# Mutational analysis of a nanobody designed against TsaE

The target is the tRNA threonylcarbamoyladenosine biosynthesis protein TsaE from Candidatus Azambacteria: MNIIVTKSAEETKIVAKLFAEMLAQEMTAQGAVVVALDGALGAGKTTFAQGFAEGLGVKEKVKSPTFVLMHKHVLKGTSKKSQVKKYKYFYHADCYRLESEKDVSAIGLDEVMQDPENIVLVEWARRIKKAMPKDTIRVKFSYINGQTRKINFN

The starting binder is a 124-residue nanobody: QVQLVESGGGLVQAGGSLRLSCAASGRNVGDMQFGWFRQAPGKEREFVAAISASGDSTYYADSVKGRFTISRDNAKNTVYLQMNSLKPEDTAVYYCAAWQSTREHNVRIVHTYWGQGTQVTVSS

Backbone model:
Amino acid sequence: MNIIVTKSAEETKIVAKLFAEMLAQEMTAQGAVVVALDGALGAGKTTFAQGFAEGLGVKEKVKSPTFVLMHKHVLKGTSKKSQVKKYKYFYHADCYRLESEKDVSAIGLDEVMQDPENIVLVEWARRIKKAMPKDTIRVKFSYINGQTRKINFN
Amino acid sequence: QVQLVESGGGLVQAGGSLRLSCAASGRNVGDMQFGWFRQAPGKEREFVAAISASGDSTYYADSVKGRFTISRDNAKNTVYLQMNSLKPEDTAVYYCAAWQSTREHNVRIVHTYWGQGTQVTVSS
């Protein structure tokens, strides 16, 4: 039911953008909105992250995730029709290089995930499984062939 | 609860046109974004087109750009897919879809809603 197939990087970005726009309109929970991207290398996680950031209004390019531990982006209000701003910051973390939950605290990711003003996107969340909030939204990526990807939302 | 009902499918010759409709009913449907997906026999659902809640942004799969147009009428809570220059490979069941996130018992729940689909058959 929650499985979508995309046939290009651009389609993956579109799906990600729509998903981010939907989440940004929601009520705050008792912590950040946390989204975990799971899947093998090359399965579309970084492409999704780029589209997701665009959906939140982030203008700057999202960099390659391999060597960036965590980026913070200030979320600006929407157009003149903007409503109550619900989230102030978007954090993009890539946990590929993290080895333990101690690394999570060292970069402040645990505090970031507790703050209801934040939307947090975590690549390679399996590296820090015990540190992830229980209400984390999980998006699973599978390579099918060529530019075709399967994206499973929950 | 949200319900989506597709209509407008049918048999059409290659090069022809069809307009699909998706009537949405339920809580907060005017604030939802909508998409069209299609499924050919033996294949997974693939993305076709999407429209933002405001209607200001539209998105298309590469295979349909320039031929299909998504639009919405928020007064009627209806989303449209105008399909022009139809090809046999456009033959599929077309589904309307929407996402909604709700808060239930202080837990965020993401709901995906699907219609039952409408058949589009493009003959050569």
């Amino acid at each position: 039911m929650n499985i979508i197939v995309t046939k290009s990087a651009e389609e993956t970005k579109i799906v990600a953008k729509l998903f981010a726009e939907m989440l940004a309109q929601e009520m705050t929970a008792q912590g950040a909105v946390v989204v975990a991207l799971d899947g093998a290398l090359g399965a579309g996680k970084t492409t999704f992250a780029q589209g997701f950031a665009e959906g939140l209004g982030v203008k700057e390019k999202v960099k390659s995730p391999t060597f960036v531990l965590m980026h913070k982006h200030v979320l600006k209000g929407t157009s003149k029709k903007s409503q109550v701003k619900k989230y102030k910051y978007f954090y993009h973390a890539d946990c590929y290089r993290l080895e333990s939950e101690k690394d999570v605290s060292a970069i402040g990711l645990d505090e970031v995930m507790q703050d209801p003003e934040n939307i947090v996107l975590v690549e390679w969340a399996r590296r820090i499984k015990k540190a992830m909030p229980k209400d984390t939204i999980r998006v699973k990526f599978s390579y099918i062939n060529g530019q075709t990807r399967k994206i499973n939302f929950n | 609860q949200v319900q989506l009902v597709e209509s407008g499918g049918g048999l059409v010759q290659a090069g022809g046109s069809l307009r699909l409709s998706c009537a949405a009913s339920g809580r907060n449907v005017g604030d939802m974004q909508f998409g069209w997906f299609r499924q050919a026999p033996g294949k997974e659902r693939e993305f076709v087109a999407a429209i933002s809640a405001s209607g200001d942004s539209t998105y298309y799969a590469d295979s349909v750009k320039g031929r299909f147009t998504i639009s919405r009428d928020n007064a009627k809570n209806t989303v449209y897919l105008q399909m022009n220059s139809l090809k046999p490979e456009d033959t599929a069941v077309y589904y309307c879809a929407a996402w909604q996130s709700t808060r239930e018992h202080n837990v965020r729940i993401v709901h995906t809603y699907w219609g039952q689909g409408t058949q589009v058959t493009v003959s050569s």

The site centres on a target helix bearing Ile14, Leu18 and Met22, flanked by the N-terminal segment, Glu26 and Ile137. The nanobody initially covers the helix with Gln33, Phe47, Ala50, Tyr59 and Trp99, while its CDR3 loop extends to Glu26 and Ile137. Numbering is sequential along each chain rather than by an antibody scheme.

All structures and binding effects described here are computed, not measured. Each candidate adds several binder mutations to the parent sequence, the best design up to that point, so individual effects can only be inferred.

## Ser52Lys, Trp99His, Ser101Arg and Thr112Ile

Applied to this binder, these mutations are predicted to be highly detrimental. In the parent's CDR3, Trp99 rests on target Leu18 and Met22, Ser101 meets target Glu26, and Thr112 hydrogen-bonds to target Asn2. Ser52, in CDR2, grazes target Glu21. The candidate cannot be placed reliably, even though its new positive charges might seem suited to those glutamates.

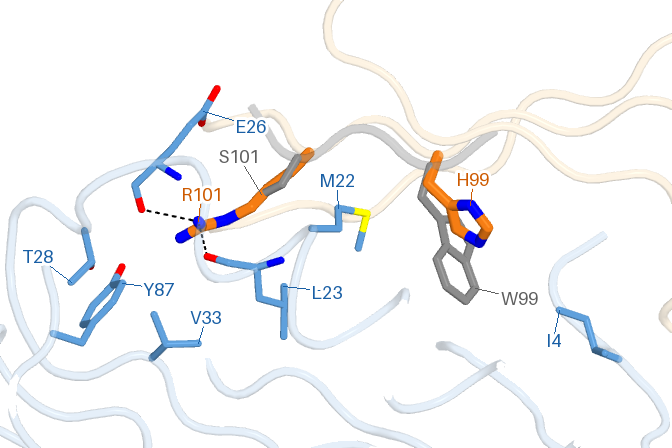
Ser101Arg and Trp99His near target Met22, Leu23 and Glu26, with old side chains gray, new ones orange and target residues blue. Only one of the repeated predictions is pictured each time, with dashes for its possible hydrogen bonds; the text goes by what most predictions agree on, which may be fewer bonds.

## Arg108Tyr and Thr112Ser

The computed annotation for this pair is affinity-reducing. Arg108 originally lies against target Glu26 and Ile137, and tyrosine removes its charge and flexibility. Serine keeps the hydroxyl of Thr112, but without a dependable model its bond to target Asn2 cannot be assessed.

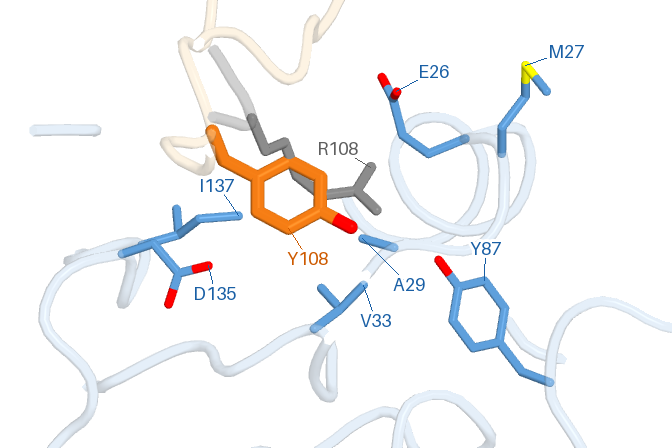
Arg108Tyr beside target Glu26, Asp135 and Ile137.

## Ser101Pro and Arg103Pro

In the presence of these prolines, predicted binding is greatly diminished. They replace CDR3 residues that meet target Glu26 and brush target Thr28. No clear docking emerges, possibly because proline restricts the loop's backbone.

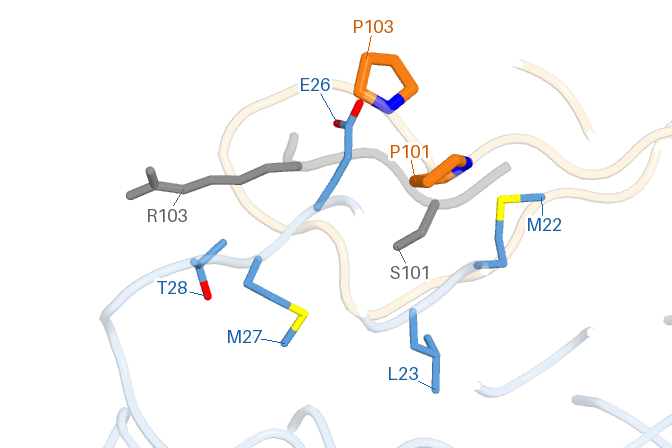
Ser101Pro and Arg103Pro near target Glu26, Met27 and Thr28.

## Ser52Tyr and Asn106Pro

Owing to these mutations, the modelled complex weakens sharply. The original residues only skim target Glu21 and Gln30, respectively, and the candidate's placement is uncertain. Added bulk in CDR2 or a stiffened CDR3 could be responsible.

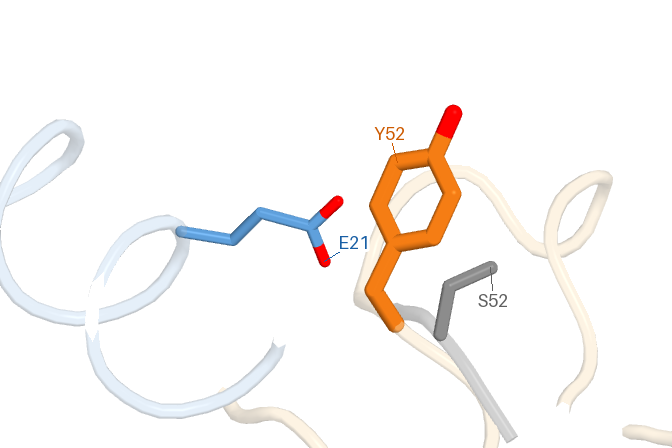
Ser52Tyr beside target Glu21.

## Trp99Leu, Ser101Leu, Thr102Ile and Val110Thr

For binding to the target, this combination is predicted to be harmful. Leu101 adds packing against target Leu23 and Ile137, but Leu99 keeps target Met22 without Leu18, and Ile102 gives up a faint contact with target Glu26. Whereas Val110 sits against target Ile137, Thr110 only grazes it and its neighbours, including Phe19 and Phe153. A hydroxyl may suit that nonpolar patch poorly.

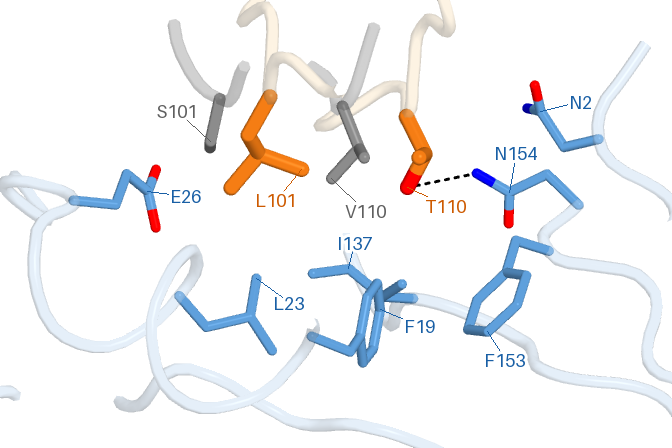
Val110Thr and Ser101Leu among target Phe19, Leu23, Glu26, Ile137 and Phe153.

## Trp99Phe and Asn106Met

Applied together, these mutations are expected to be severely detrimental. Phenylalanine shrinks the ring covering target Leu18 and Met22, and methionine replaces a polar residue near target Gln30. With no trustworthy arrangement of the complex, the cause remains unresolved.

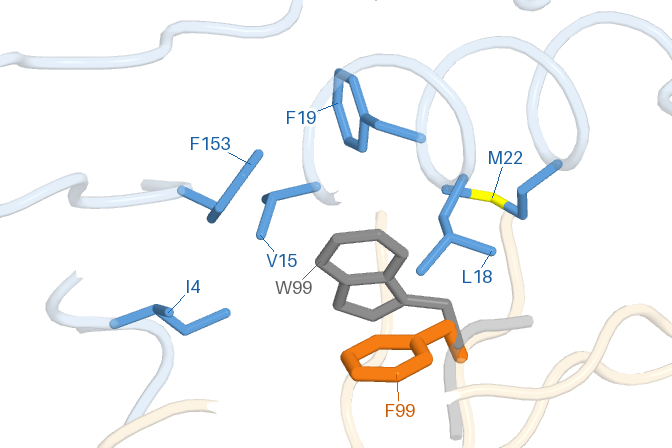
Trp99Phe near target Leu18, Phe19 and Met22.

## Ala50Pro and Arg108Ser

The predicted annotation here is strongly affinity-reducing, and the binding geometry is undetermined. Proline may distort CDR2 where Ala50 touches target Leu18, while serine probably lacks the reach that brings Arg108 to target Glu26 and Ile137.

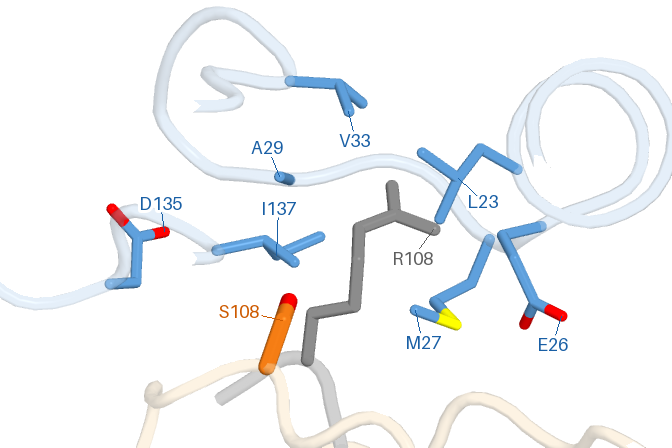
Arg108Ser near target Glu26, Asp135 and Ile137.

## Ser52Asn, Ser101Leu, Arg103Ile and Ile109Tyr

With these mutations present, binding appears enhanced in the model. Asn52 turns a glancing contact with target Glu21 into a hydrogen bond, and Leu101 extends beyond target Glu26 to the nonpolar Met22 and Leu23. Ile103 brushes target Glu26 instead of Thr28, and position 109 still has no lasting contact. Binder Val110 gains target Phe19, although framework contacts with target Val5, Ser8 and Glu11 are lost.

This candidate becomes the parent sequence, in which Arg108 forms a salt bridge with target Asp135.

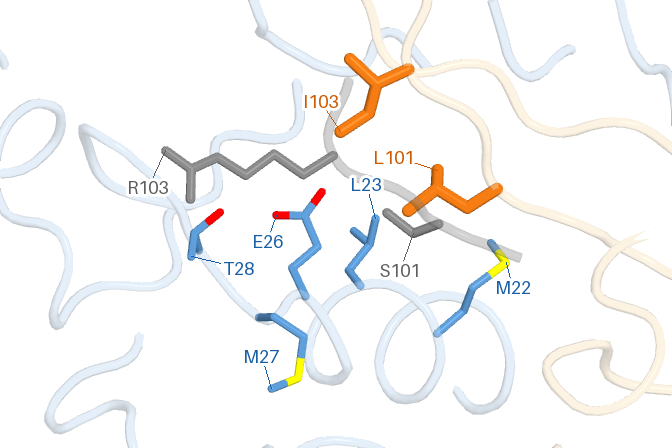
Ser101Leu and Arg103Ile beside target Met22, Leu23, Glu26 and Thr28.

## Ser57Pro and Arg108Ala

Owing to this pair, the complex is predicted to weaken greatly, and no reliable pose is found. Ser57, in CDR2, only skims target Glu21 and Lys81, although proline could disturb its loop. Alanine cannot supply the salt bridge from position 108 to target Asp135, a plausible cost.

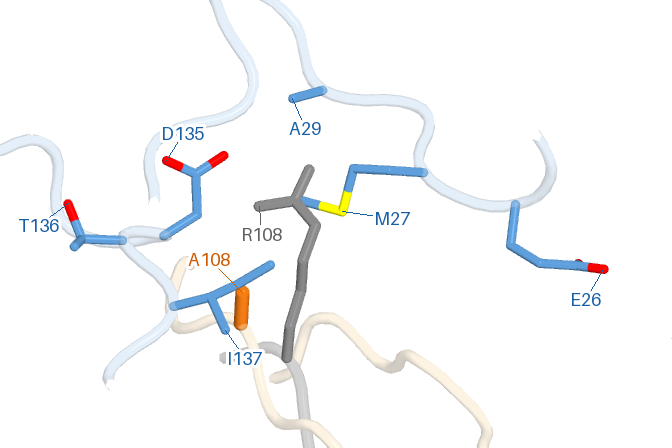
Arg108Ala near target Asp135 and Ile137.

## Tyr59Phe and Arg108His

For computed binding, these mutations are harmful. Phe59 preserves CDR2 packing on target Ile14, Lys17 and Leu18 but lacks the hydroxyl that bonds to Glu21. His108 stays against target Asp135 and Ile137 and hydrogen-bonds to the Thr28 backbone, yet the salt bridge disappears. Either polar loss could matter.

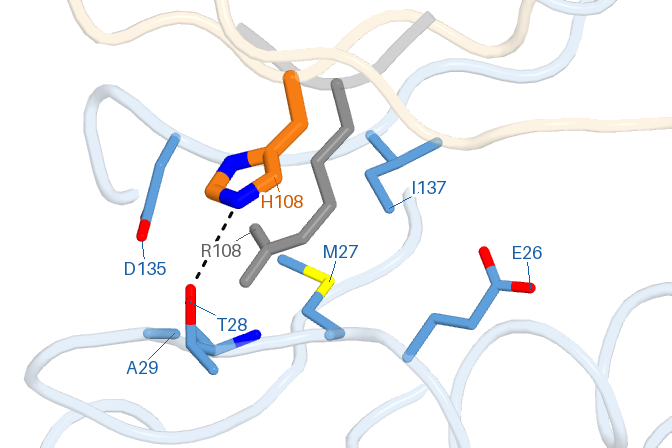
Arg108His among target Met27, Thr28, Asp135 and Ile137.

## Ile51Ala, Leu101Asn, Arg108Leu and Thr112Ser

Applied to the parent, this set is predicted to be detrimental. Asn101 trades nonpolar packing for a hydrogen bond to the backbone of target Met22. Leu108 abandons target Asp135 and Ile137 for Thr28 and Val33, and Ser112 bonds to the backbone of target Met1 instead of Asn2. Position 51 remains marginal to target Leu18. New contacts elsewhere, with target Val5 and Ala29, apparently fail to compensate.

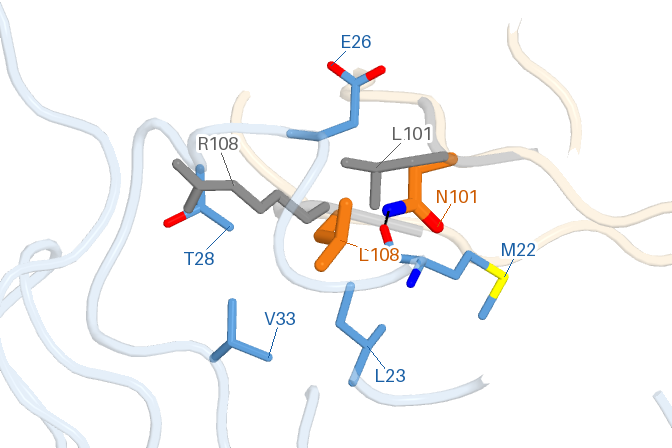
Arg108Leu and Leu101Asn near target Met22, Glu26, Thr28 and Val33, with the old binder superimposed on the new pose.

## Leu101Tyr and Arg108Lys

The computed annotation for these mutations is roughly affinity-neutral, and the parent is retained. Tyr101 covers target Met22, Leu23 and Glu26 as leucine does. Lys108 leaves target Ile137 but keeps the Asp135 salt bridge, suggesting that charge is what matters most here. Framework hydrogen bonds to target Val5 and Glu11 appear, while the bond from binder Tyr59 to target Glu21 is lost.

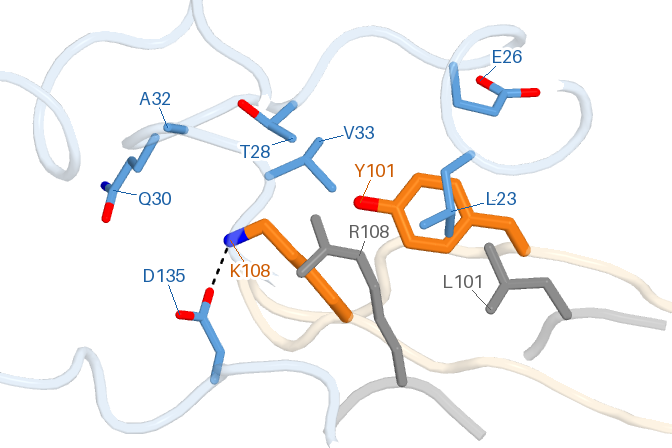
Arg108Lys and Leu101Tyr near target Leu23, Glu26, Thr28 and Asp135.

## Ala50Glu and Tyr59Ile

In the presence of this pair, predicted binding is drastically diminished, with no well-defined complex. Glutamate introduces charge where Ala50 meets the hydrophobic target Leu18. Isoleucine removes both the ring lying along the target helix and the hydroxyl bonded to its Glu21. Either change might disrupt the CDR2 contact.

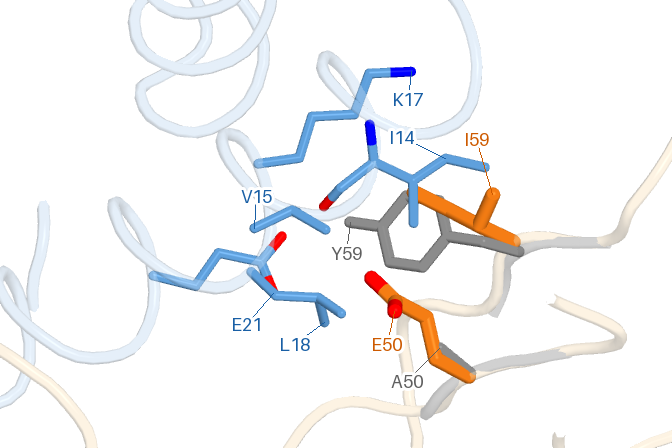
Tyr59Ile and Ala50Glu near target Ile14, Lys17, Leu18 and Glu21, with the variant superimposed on the parent's pose.

## Trp99Leu and Thr112Val

Owing to these mutations, the modelled complex strengthens substantially, and both are carried forward. Trp99 packs against target Ile4 in the parent, whereas Leu99 only brushes Ile4 and Met22. Val112 loses the side-chain hydrogen bond to target Asn2 but retains packing and the backbone bond. These contacts do not explain the gain. Trp99Leu also occurs in an earlier, poorer candidate, so its value may depend on the accompanying residues.

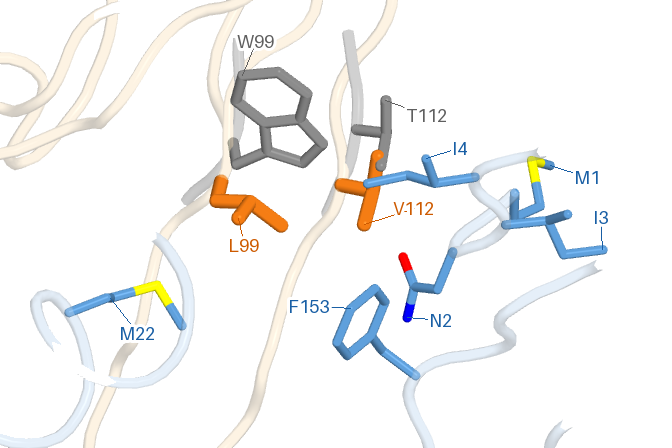
Thr112Val and Trp99Leu near target Asn2, Ile4 and Met22.

## Gln100Ala and Val107Leu

For binding to the target, this pair is predicted to be beneficial, and it is kept. Position 100 remains marginal to target Met22. Val107 only grazes target Asp135, but the longer leucine packs against both Lys134 and Asp135. Binder Ile103 and Arg108 gain target Ala29, and Arg108 bonds to the target Gly31 backbone, while binder Gln33 loses target Met22. The pattern suggests a more closely seated CDR3.

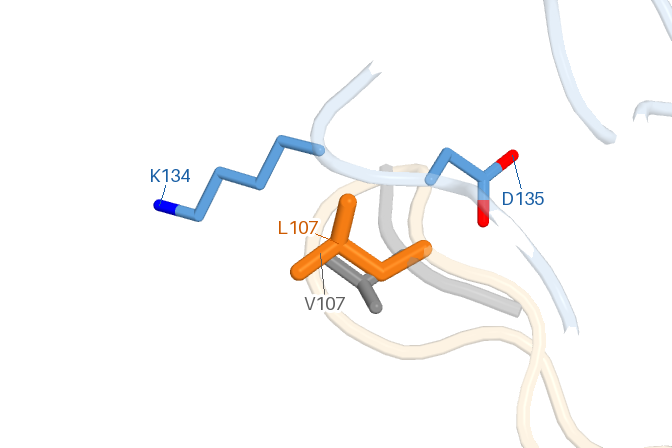
Val107Leu beside target Lys134 and Asp135.

## The resulting design

The best design combines Ser52Asn, Trp99Leu, Gln100Ala, Ser101Leu, Arg103Ile, Val107Leu, Ile109Tyr and Thr112Val. Its interface is modelled with confidence, and its predicted binding far exceeds that of the starting nanobody.

Its sequence is: QVQLVESGGGLVQAGGSLRLSCAASGRNVGDMQFGWFRQAPGKEREFVAAINASGDSTYYADSVKGRFTISRDNAKNTVYLQMNSLKPEDTAVYYCAALALTIEHNLRYVHVYWGQGTQVTVSS

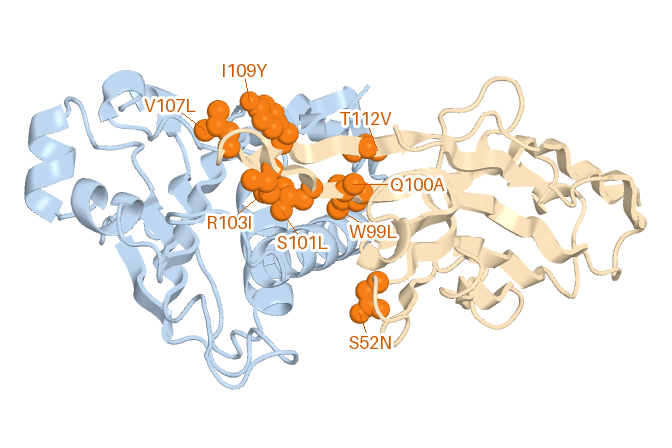
The final complex, with the target pale blue, the binder pale orange and side chains that differ from the start as orange spheres.

## What the predictions favor

The predictions favor nonpolar CDR3 side chains over target Phe19, Met22, Leu23, Ile137 and Phe153: leucine at binder position 99, leucine or possibly tyrosine at 101, and valine at 110. Binder Val112 lies along target Asn2 and Ile4, and binder Leu107 against target Lys134 and Asp135. Position 108 appears to need a long, positively charged residue to pair with target Asp135. In CDR2, the preferred residues are a small Ala50 and an aromatic Tyr59 against the target helix, with Asn52 bonding to its Glu21.

Although no mutation is tested alone, the predictions argue against prolines in these loops, loss of charge at 108, lysine or tyrosine at 52, glutamate at 50, replacement of Tyr59, and polar substitutions at 99, 101 or 110.